The surface this binder covers is made of a helix near the start of the target chain, a strand beside it, and a stretch from near the far end of the chain, together with adjoining loops. The target is a chemotaxis phosphatase CheX-like domain-containing protein from Myxococcia, possibly just one domain of it. Nothing here is measured: the structures are computed, and each mutation's effect is inferred from the modelled interface.

Here is the target: MTEPLAPDVVKGFLDVVVRYLRSTVGLEAVVAAIGEPTFSPHTIAVALDFQGDVRGPVTWVFPRPIALELVRRLRCEPDPPPETATDGATELANILTGRASEVLERHGFHCEFGVPRLHSGALPVGIAVRMTTANGPIDVVLSMAQTPAERHG

And here is our starting design, an 81-residue helical minibinder: MSEEEKKEVKEKAEEVFEEFMELYEELKEMLEKTDDPKRKQKLTYAIYAAPILGESAKEAENMEIVENYEEILEELREEFS

Computed backbone of the complex, before any changes:
């Protein structure tokens, strides 16, 4: 039997994401909404698939300007070509997912995730968290399920 | 930020956290009494969200962030009033 991630696990996940965005990307992010996934135009969606005690995709939805801001900061490139936005979004999604997986381990879940893939089409069913930033909202859609009985720790 | 200001932020953040937890209990009671599938779905998401938002508010480091969570709390209360 599987179930959605517990709220305290999601909270830990979000804390790590907010901290990383602030310290490394220079973006203040504030959790503003949690609910059903909604469409956002002019975004890049990147998914990573979890396996193990936590199964299913996490899907990151970045506004193109934020993806380019990551390229700007990490490559020290003040005017990055627009086509690098997908590289930025992919790298950010991979980093954020990796940091967040440490939270899953602290809650006793043993899991791995695959390489990032660009997502097209409708967002998966899941819990969408919207984080507002000065450069637009970042959404993460949590479509992963955990094994019941938080007995893994 | 002064120690007195940090204490004030923590105190207000704790109040906001407790209001989210009160909302959480109220939403659970509403869900029990609701038959409309769309309203049940909205309530289910809000019930899931309230403790996460409350815990996030509790860790706010400045009053501006605390006040943002107060606005979110008010919007949720109005949505389901």
């Amino acid at each position: 039997m599987t179930e959605p991630l517990a709220p305290d696990v999601v909270k830990g996940f979000l804390d790590v994401v907010v901290r990383y965005l602030r310290s490394t990307v220079g973006l203040e992010a504030v959790v503003a909404a949690i609910g059903e996934p909604t469409f956002s135009p002019h975004t890049i969606a990147v998914a990573l698939d979890f396996q193990g005690d936590v199964r299913g995709p996490v899907t990151w939805v970045f506004p193109r300007p934020i993806a380019l801001e990551l390229v700007r900061r990490l490559r020290c490139e003040p005017d990055p070509p627009p086509e690098t936005a997908t590289d930025g979004a992919t790298e950010l999604a991979n980093i954020l997912t990796g940091r967040a997986s440490e939270v899953l381990e602290r809650h006793g879940f043993h899991c791995e995730f695959g390489v990032p893939r660009l997502h097209s089409g409708a967002l998966p069913v899941g819990i969408a968290v919207r984080m507002t930033t000065a450069n637009g909202p970042i959404d993460v859609v949590l479509s992963m399920a955990q094994t019941p009985a938080e007995r893994h720790g | 930020m002064s120690e007195e200001e940090k204490k004030e932020v923590k105190e207000k953040a704790e109040e906001v956290f407790e209001e989210f937890m009160e909302l959480y209990e109220e939403l659970k009671e509403m869900l029990e009494k609701t038959d409309d599938p769309k309203r049940k779905q909205k309530l289910t998401y809000a019930i899931y969200a309230a403790p996460i938002l409350g815990e996030s508010a509790k860790e706010a480091e400045n009053m501006e962030i605390v006040e943002n969570y107060e606005e979110i709390l008010e919007e949720l209360r109005e949505e389901f009033s």

The binder's second helix makes most of the contacts, and its third reaches the target's strand. Mutations are always in the binder, and each mutant is built on the running best, initially this design.

We begin with Gln41→Arg and Tyr45→Thr, which one would expect to bind more weakly than the running best. Gln41 rests on the target's Glu36, while Tyr45 lies across Gly35, Glu36 and Ile127 and hydrogen-bonds to the backbone of Gly126. Arginine might suit a glutamate, but threonine lacks tyrosine's reach. The mutant has no reliable placement on the target, so we cannot read its contacts.

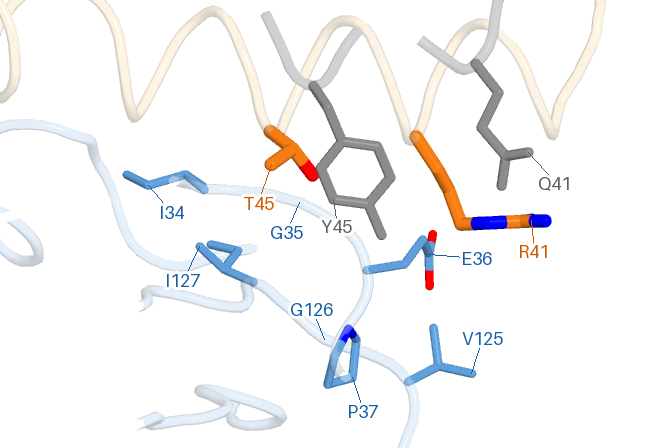
Tyr45→Thr and Gln41→Arg near the target's Gly35, Glu36, Gly126 and Ile127, with old side chains gray, new ones orange and target residues blue. Only one of the repeated predictions is pictured each time, with dashes for its possible hydrogen bonds; the description keeps to bonds found in a majority of the models.

What Gln41→His with Tyr69→Leu produces is much weaker predicted binding. Histidine puts a ring in place of the flexible amide beside the target's Glu36, and leucine removes the ring and hydroxyl at the target's Val30. The docking is uncertain, and either mutation could be responsible.

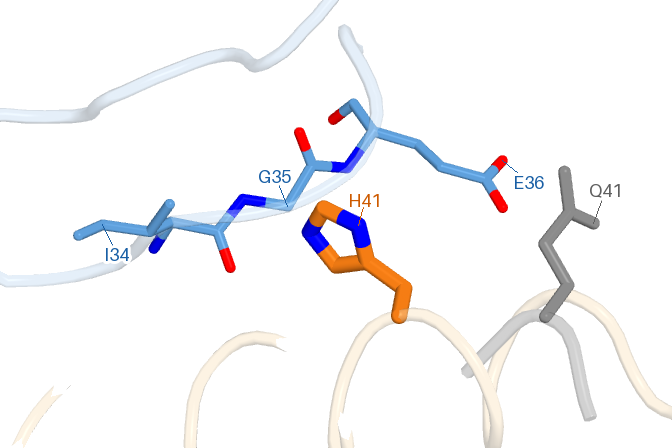
Gln41→His, laid onto the earlier design's pose, near the target's Ile34, Gly35 and Glu36.

Against the running best, Ala49→Ile with Leu53→Ala is predicted to be far worse. Both original residues sit against the target's Ile34. Moving bulk back by one helical turn may crowd one spot and hollow out the other, though there is no dependable complex to check.

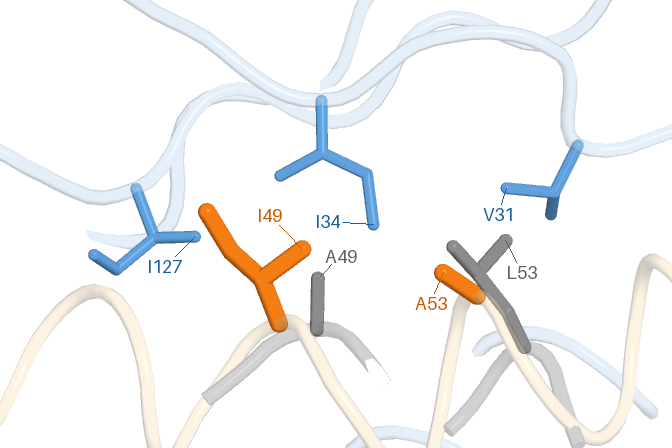
Ala49→Ile and Leu53→Ala near the target's Val31, Ile34 and Ile127.

One would expect Ile52→Leu with Glu55→Asn to bind much more weakly. Ile52 nestles among the target's Pro7, Val10, Lys11 and Ile34, and Glu55 leans on Lys11. Leucine branches differently, and asparagine gives up length and a charge complementary to lysine. Either might explain why no clear binding mode emerges.

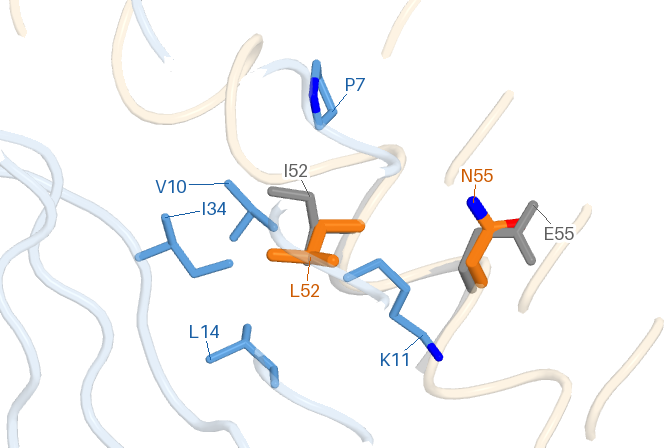
Ile52→Leu and Glu55→Asn, laid onto the earlier design's pose, near the target's Pro7, Val10, Lys11 and Ile34.

Ile52→Met with Tyr69→Arg produces a large drop in predicted binding. A flexible chain replaces the compact isoleucine in that same hydrophobic patch, and a charge replaces the ring on the target's Val30. Both seem awkward for these surfaces, but the complex is too uncertain to say more.

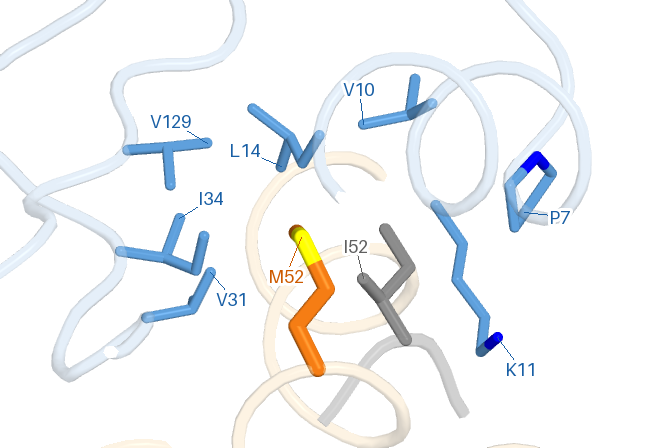
Ile52→Met near the target's Pro7, Val10, Lys11, Leu14 and Ile34.

Gln41→Asn with Tyr45→Phe comes out worse in the prediction, also without a settled position. Asparagine shortens the reach toward the target's Glu36. Phenylalanine keeps the ring but drops the hydroxyl, the likely partner of the target's Gly126 backbone.

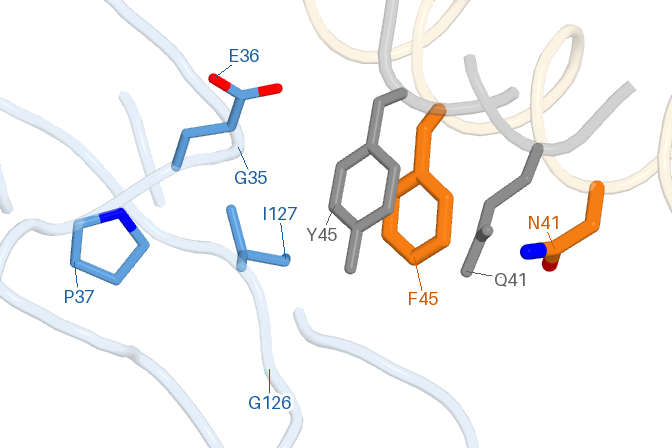
Tyr45→Phe and Gln41→Asn near the target's Gly35, Glu36, Gly126 and Ile127.

On the third helix, we would expect Tyr69→Leu with Ile72→Leu to bind far more weakly. The original pair covers Val30 and Ala32 on the target's strand. The leucines give no trustworthy docking, which suggests that hydrophobic character alone is not enough here.

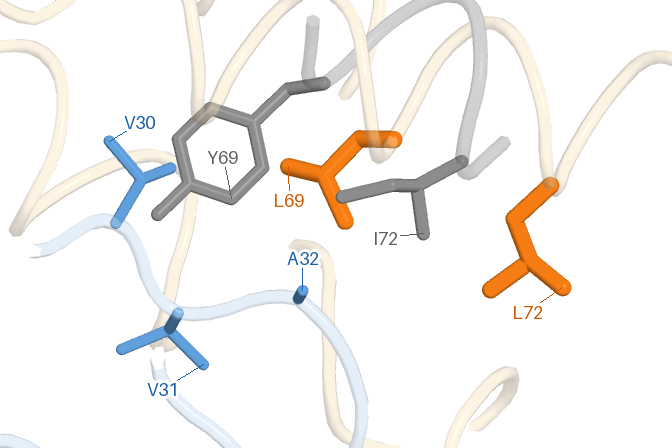
Tyr69→Leu and Ile72→Leu, laid onto the earlier design's pose, near the target's Val30, Val31 and Ala32.

What Glu14→Gln with Ser56→Asn produces is much tighter predicted binding. The binder's position 14, on its first helix, has no stable contact before or after. Ser56 only grazes the target's Lys11, whereas the longer asparagine hydrogen-bonds to it, as an amide oxygen is well suited to do. That bond is a plausible explanation, although the two mutations are not separated. Both go into the new running best.

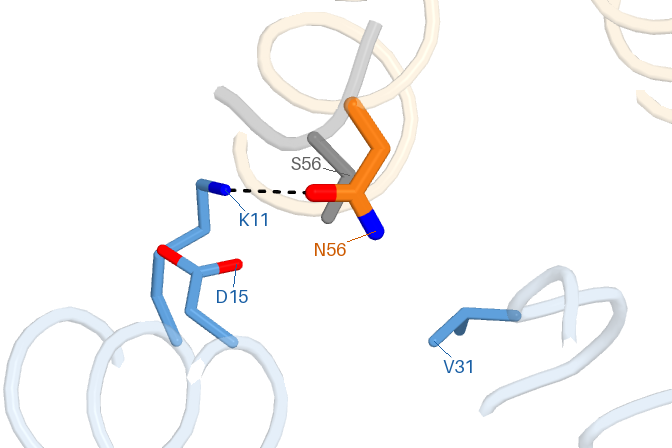
Ser56→Asn near the target's Lys11, Asp15 and Val31.

Glu26→Lys with Pro51→Ala is predicted to be better than that running best. Position 26 stays clear of the target. Pro51 has no lasting contact, and alanine just brushes the target's Pro7. The binder's Tyr48 gains packing on Leu5, while Tyr45, Ile52 and Tyr69 lose their packing on Ile127, Pro7 and Val30, respectively. Those trades hardly explain a gain; perhaps removing a proline steadies the second helix. We carry both mutations forward.

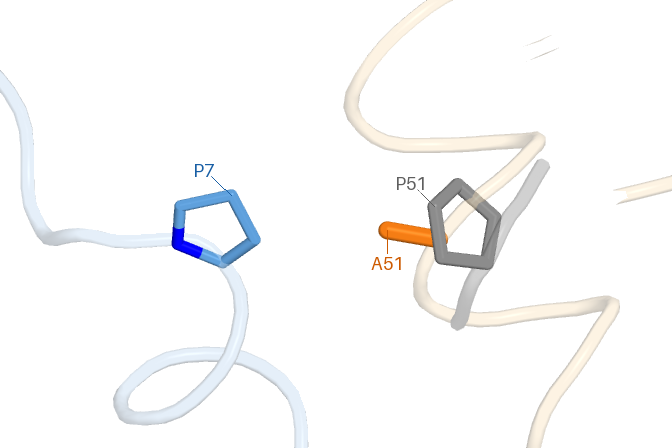
Pro51→Ala beside the target's Pro7.

One would expect Ala51→Pro with Glu55→Asp to bind much more weakly. Proline gives up the light touch on the target's Pro7, aspartate still meets Lys11, and the packing lost in the previous step returns. So regaining contacts is no guarantee of a better prediction. Both new residues are poorer helix formers, which may be the cost.

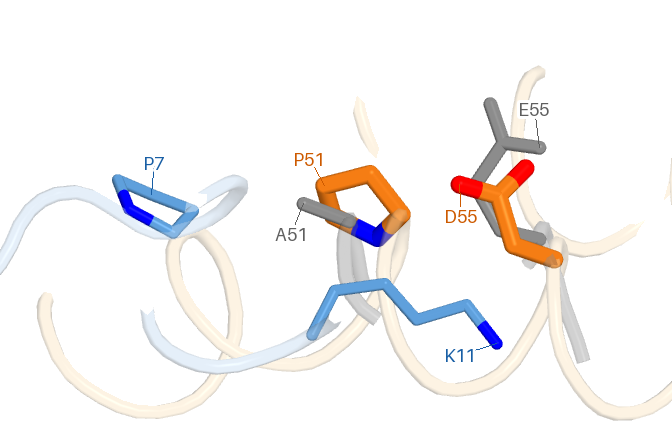
Glu55→Asp and Ala51→Pro near the target's Pro7 and Lys11.

Tyr45→Phe with Leu53→Trp yields far weaker modelled binding. Phenylalanine keeps the target's Gly35 and Glu36 and adds Ile127, but loses the hydrogen bond to Gly126. Leu53 by now rests on the target's Val31; tryptophan instead hydrogen-bonds to that residue's backbone, and the binder's Tyr69 loses its own bond there. Gln41 picks up the target's Glu36, and Ile52 its Leu14, yet this packing apparently cannot make up for what is lost.

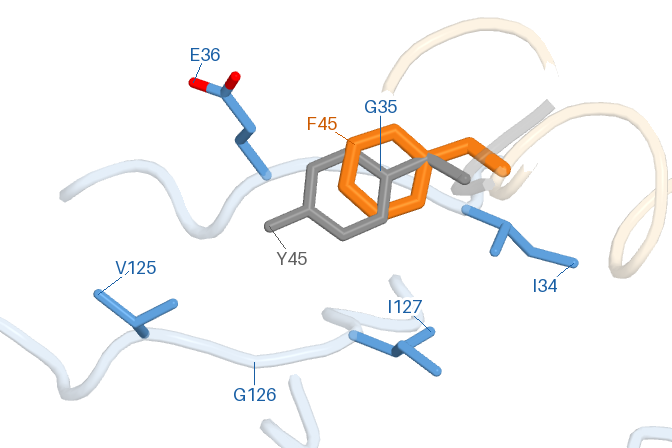
Tyr45→Phe near the target's Gly35, Glu36, Gly126 and Ile127.

Next to the running best, Ala51→Gly with Ile52→Thr is computed to be far worse. Glycine, beside the target's Pro7, tends to loosen a helix. Threonine puts a hydroxyl where isoleucine meets Val10, Lys11 and Ile34. Both are plausible liabilities, but the mutant cannot be placed with any assurance.

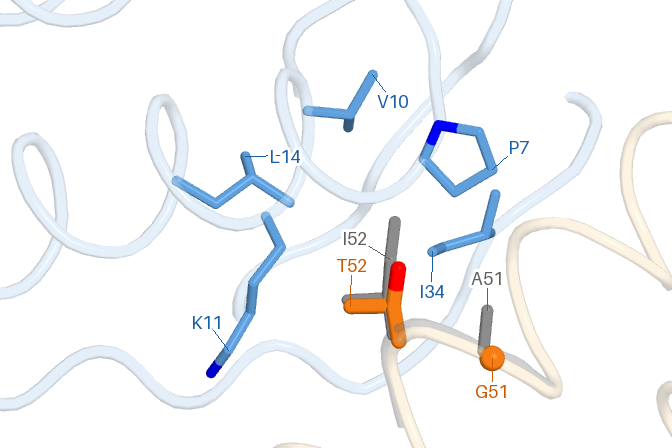
Ile52→Thr and Ala51→Gly, laid onto the earlier design's pose, near the target's Pro7, Val10, Lys11 and Ile34.

We would expect Phe20→Lys, on its own, to bind more weakly. Neither side chain on the first helix holds a contact with the target. Elsewhere, the binder's Tyr45 gains Ile127, Ile65 gains Val30, and Glu61 forms a salt bridge with Arg22. The contacts do not explain the decline; the phenylalanine may help hold the binder's own helices together.

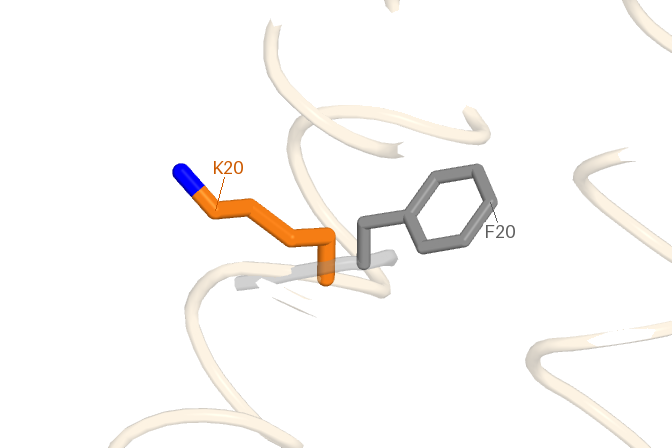
Phe20→Lys, with no target residue close enough to be drawn.

What Tyr45→Ala with Ile72→Pro produces is much weaker predicted binding. Alanine only skims the target's Ile34 and Gly35, giving up the ring's packing and the Gly126 hydrogen bond. Proline no longer holds the target's Ala32 and may distort the third helix, where Tyr69 loses its bond to the Val31 backbone.

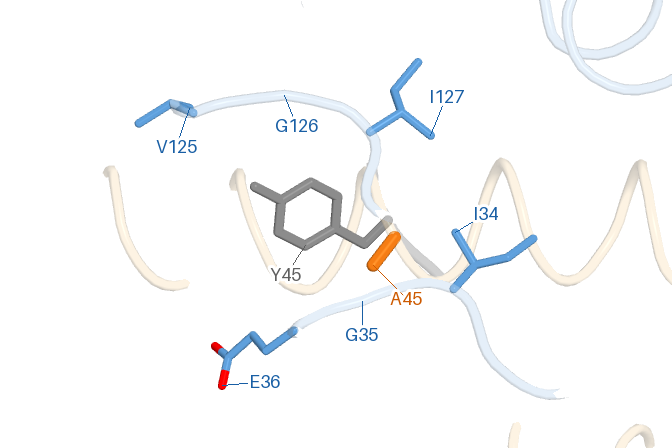
Tyr45→Ala near the target's Ile34, Gly35, Glu36 and Gly126.

Ala49→Gly with Asn56→Met fares far worse in the prediction. Position 49 stays in marginal contact with the target's Ile34. Methionine lies against Lys11 and Val31, but asparagine's hydrogen bond is gone. The binder's Ile52 and Leu53 gain Pro7 and Ile34, respectively, while Tyr48 loses packing on Leu5 and Tyr69 its backbone bond. Trading hydrogen bonds for packing again looks costly, though glycine may also weaken the helix.

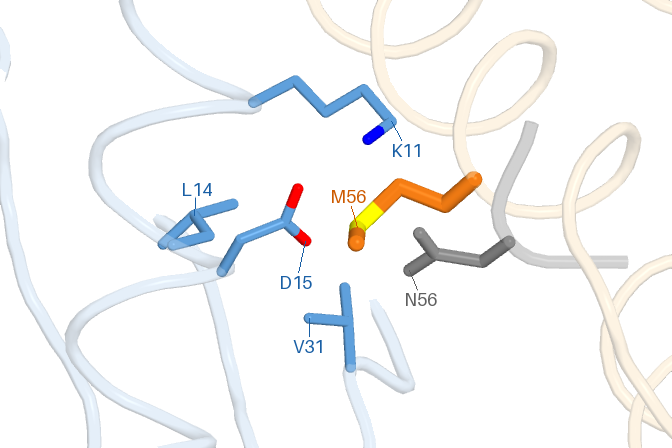
Asn56→Met near the target's Lys11, Leu14, Asp15 and Val31.

One would expect Ile52→Ala with Ile72→Thr to bind much more weakly. Alanine withdraws most of the side chain lying among the target's Val10, Lys11 and Ile34, and threonine makes the partner of Ala32 smaller and more polar. No convincing complex emerges, so lost hydrophobic contact remains an inference.

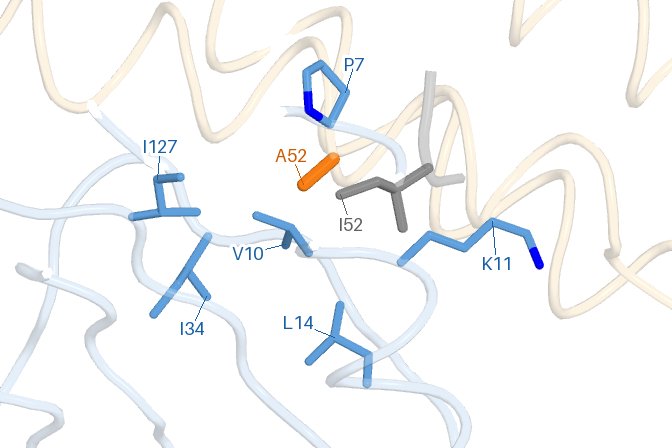
Ile52→Ala near the target's Val10, Lys11, Leu14 and Ile34.

Ala60→Ser alone produces tighter predicted binding. This loop position makes no persistent contact with the target, as either residue. Elsewhere, the binder's Tyr45 gains packing on Ile127, Ile52 on Leu14, and Ile65 on Val30. Serine may subtly adjust the turn between the second and third helices, but similar contacts appear in weaker mutants, so they are not a full explanation. We keep this mutation.

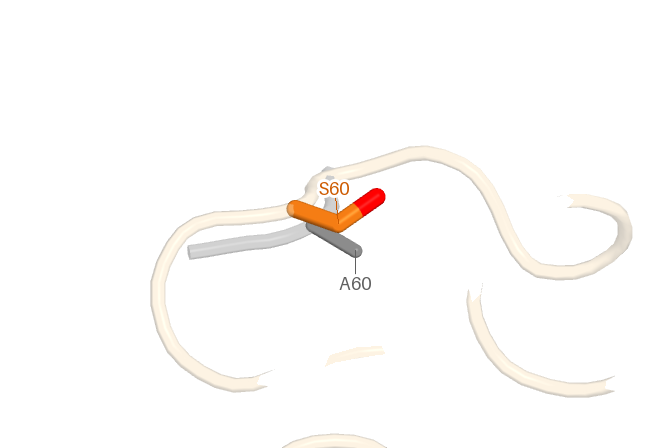
Ala60→Ser, with no target residue close enough to be drawn.

That makes the overall best the design carrying Glu14→Gln, Glu26→Lys, Pro51→Ala, Ser56→Asn and Ala60→Ser. Its interface is modelled with confidence, and it is predicted to bind far better than the start.

Here is its sequence: MSEEEKKEVKEKAQEVFEEFMELYEKLKEMLEKTDDPKRKQKLTYAIYAAAILGENAKESENMEIVENYEEILEELREEFS

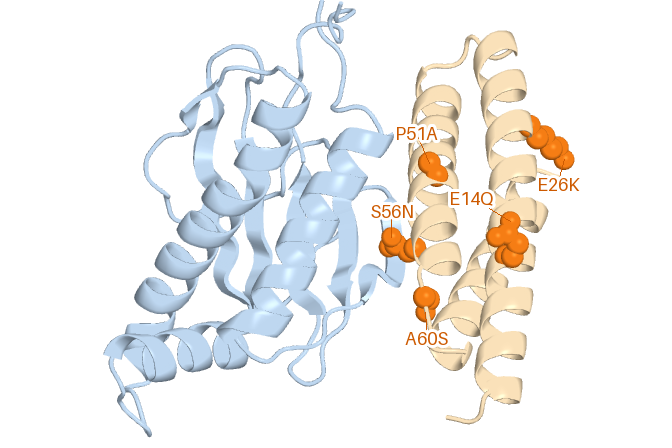
The whole final complex, with the target pale blue, the binder pale orange and the side chains that differ from the start as orange spheres.

So what does this target want? Most mutations come in pairs, so we should hold single-position lessons loosely. The predictions favor a branched hydrophobic center, with the binder's Ile52 among the target's Val10, Lys11, Leu14 and Ile34, and Leu53 on Val31. Around it they favor tyrosines, which offer both a broad ring and a hydrogen bond: Tyr45 to the target's Gly126 backbone and Tyr69 to its Val31 backbone. Tyr48, never varied, bonds to the Leu5 backbone and covers Leu5, Ala6, Pro7, Val10 and Ile127. For the target's Lys11, the favored partners are polar: Asn56 for a hydrogen bond, Glu55 alongside, and Glu59, also untested, for a salt bridge, despite the nearby like charge of the target's Asp15.

Within the binder, the predictions favor alanine at 49 and 51, phenylalanine at 20 and serine at 60. They argue against proline or glycine in the contacting helices, against reshaping or shrinking the isoleucines at 52 and 72, and against giving up the hydrogen bonds at 45, 56 and 69 for extra packing.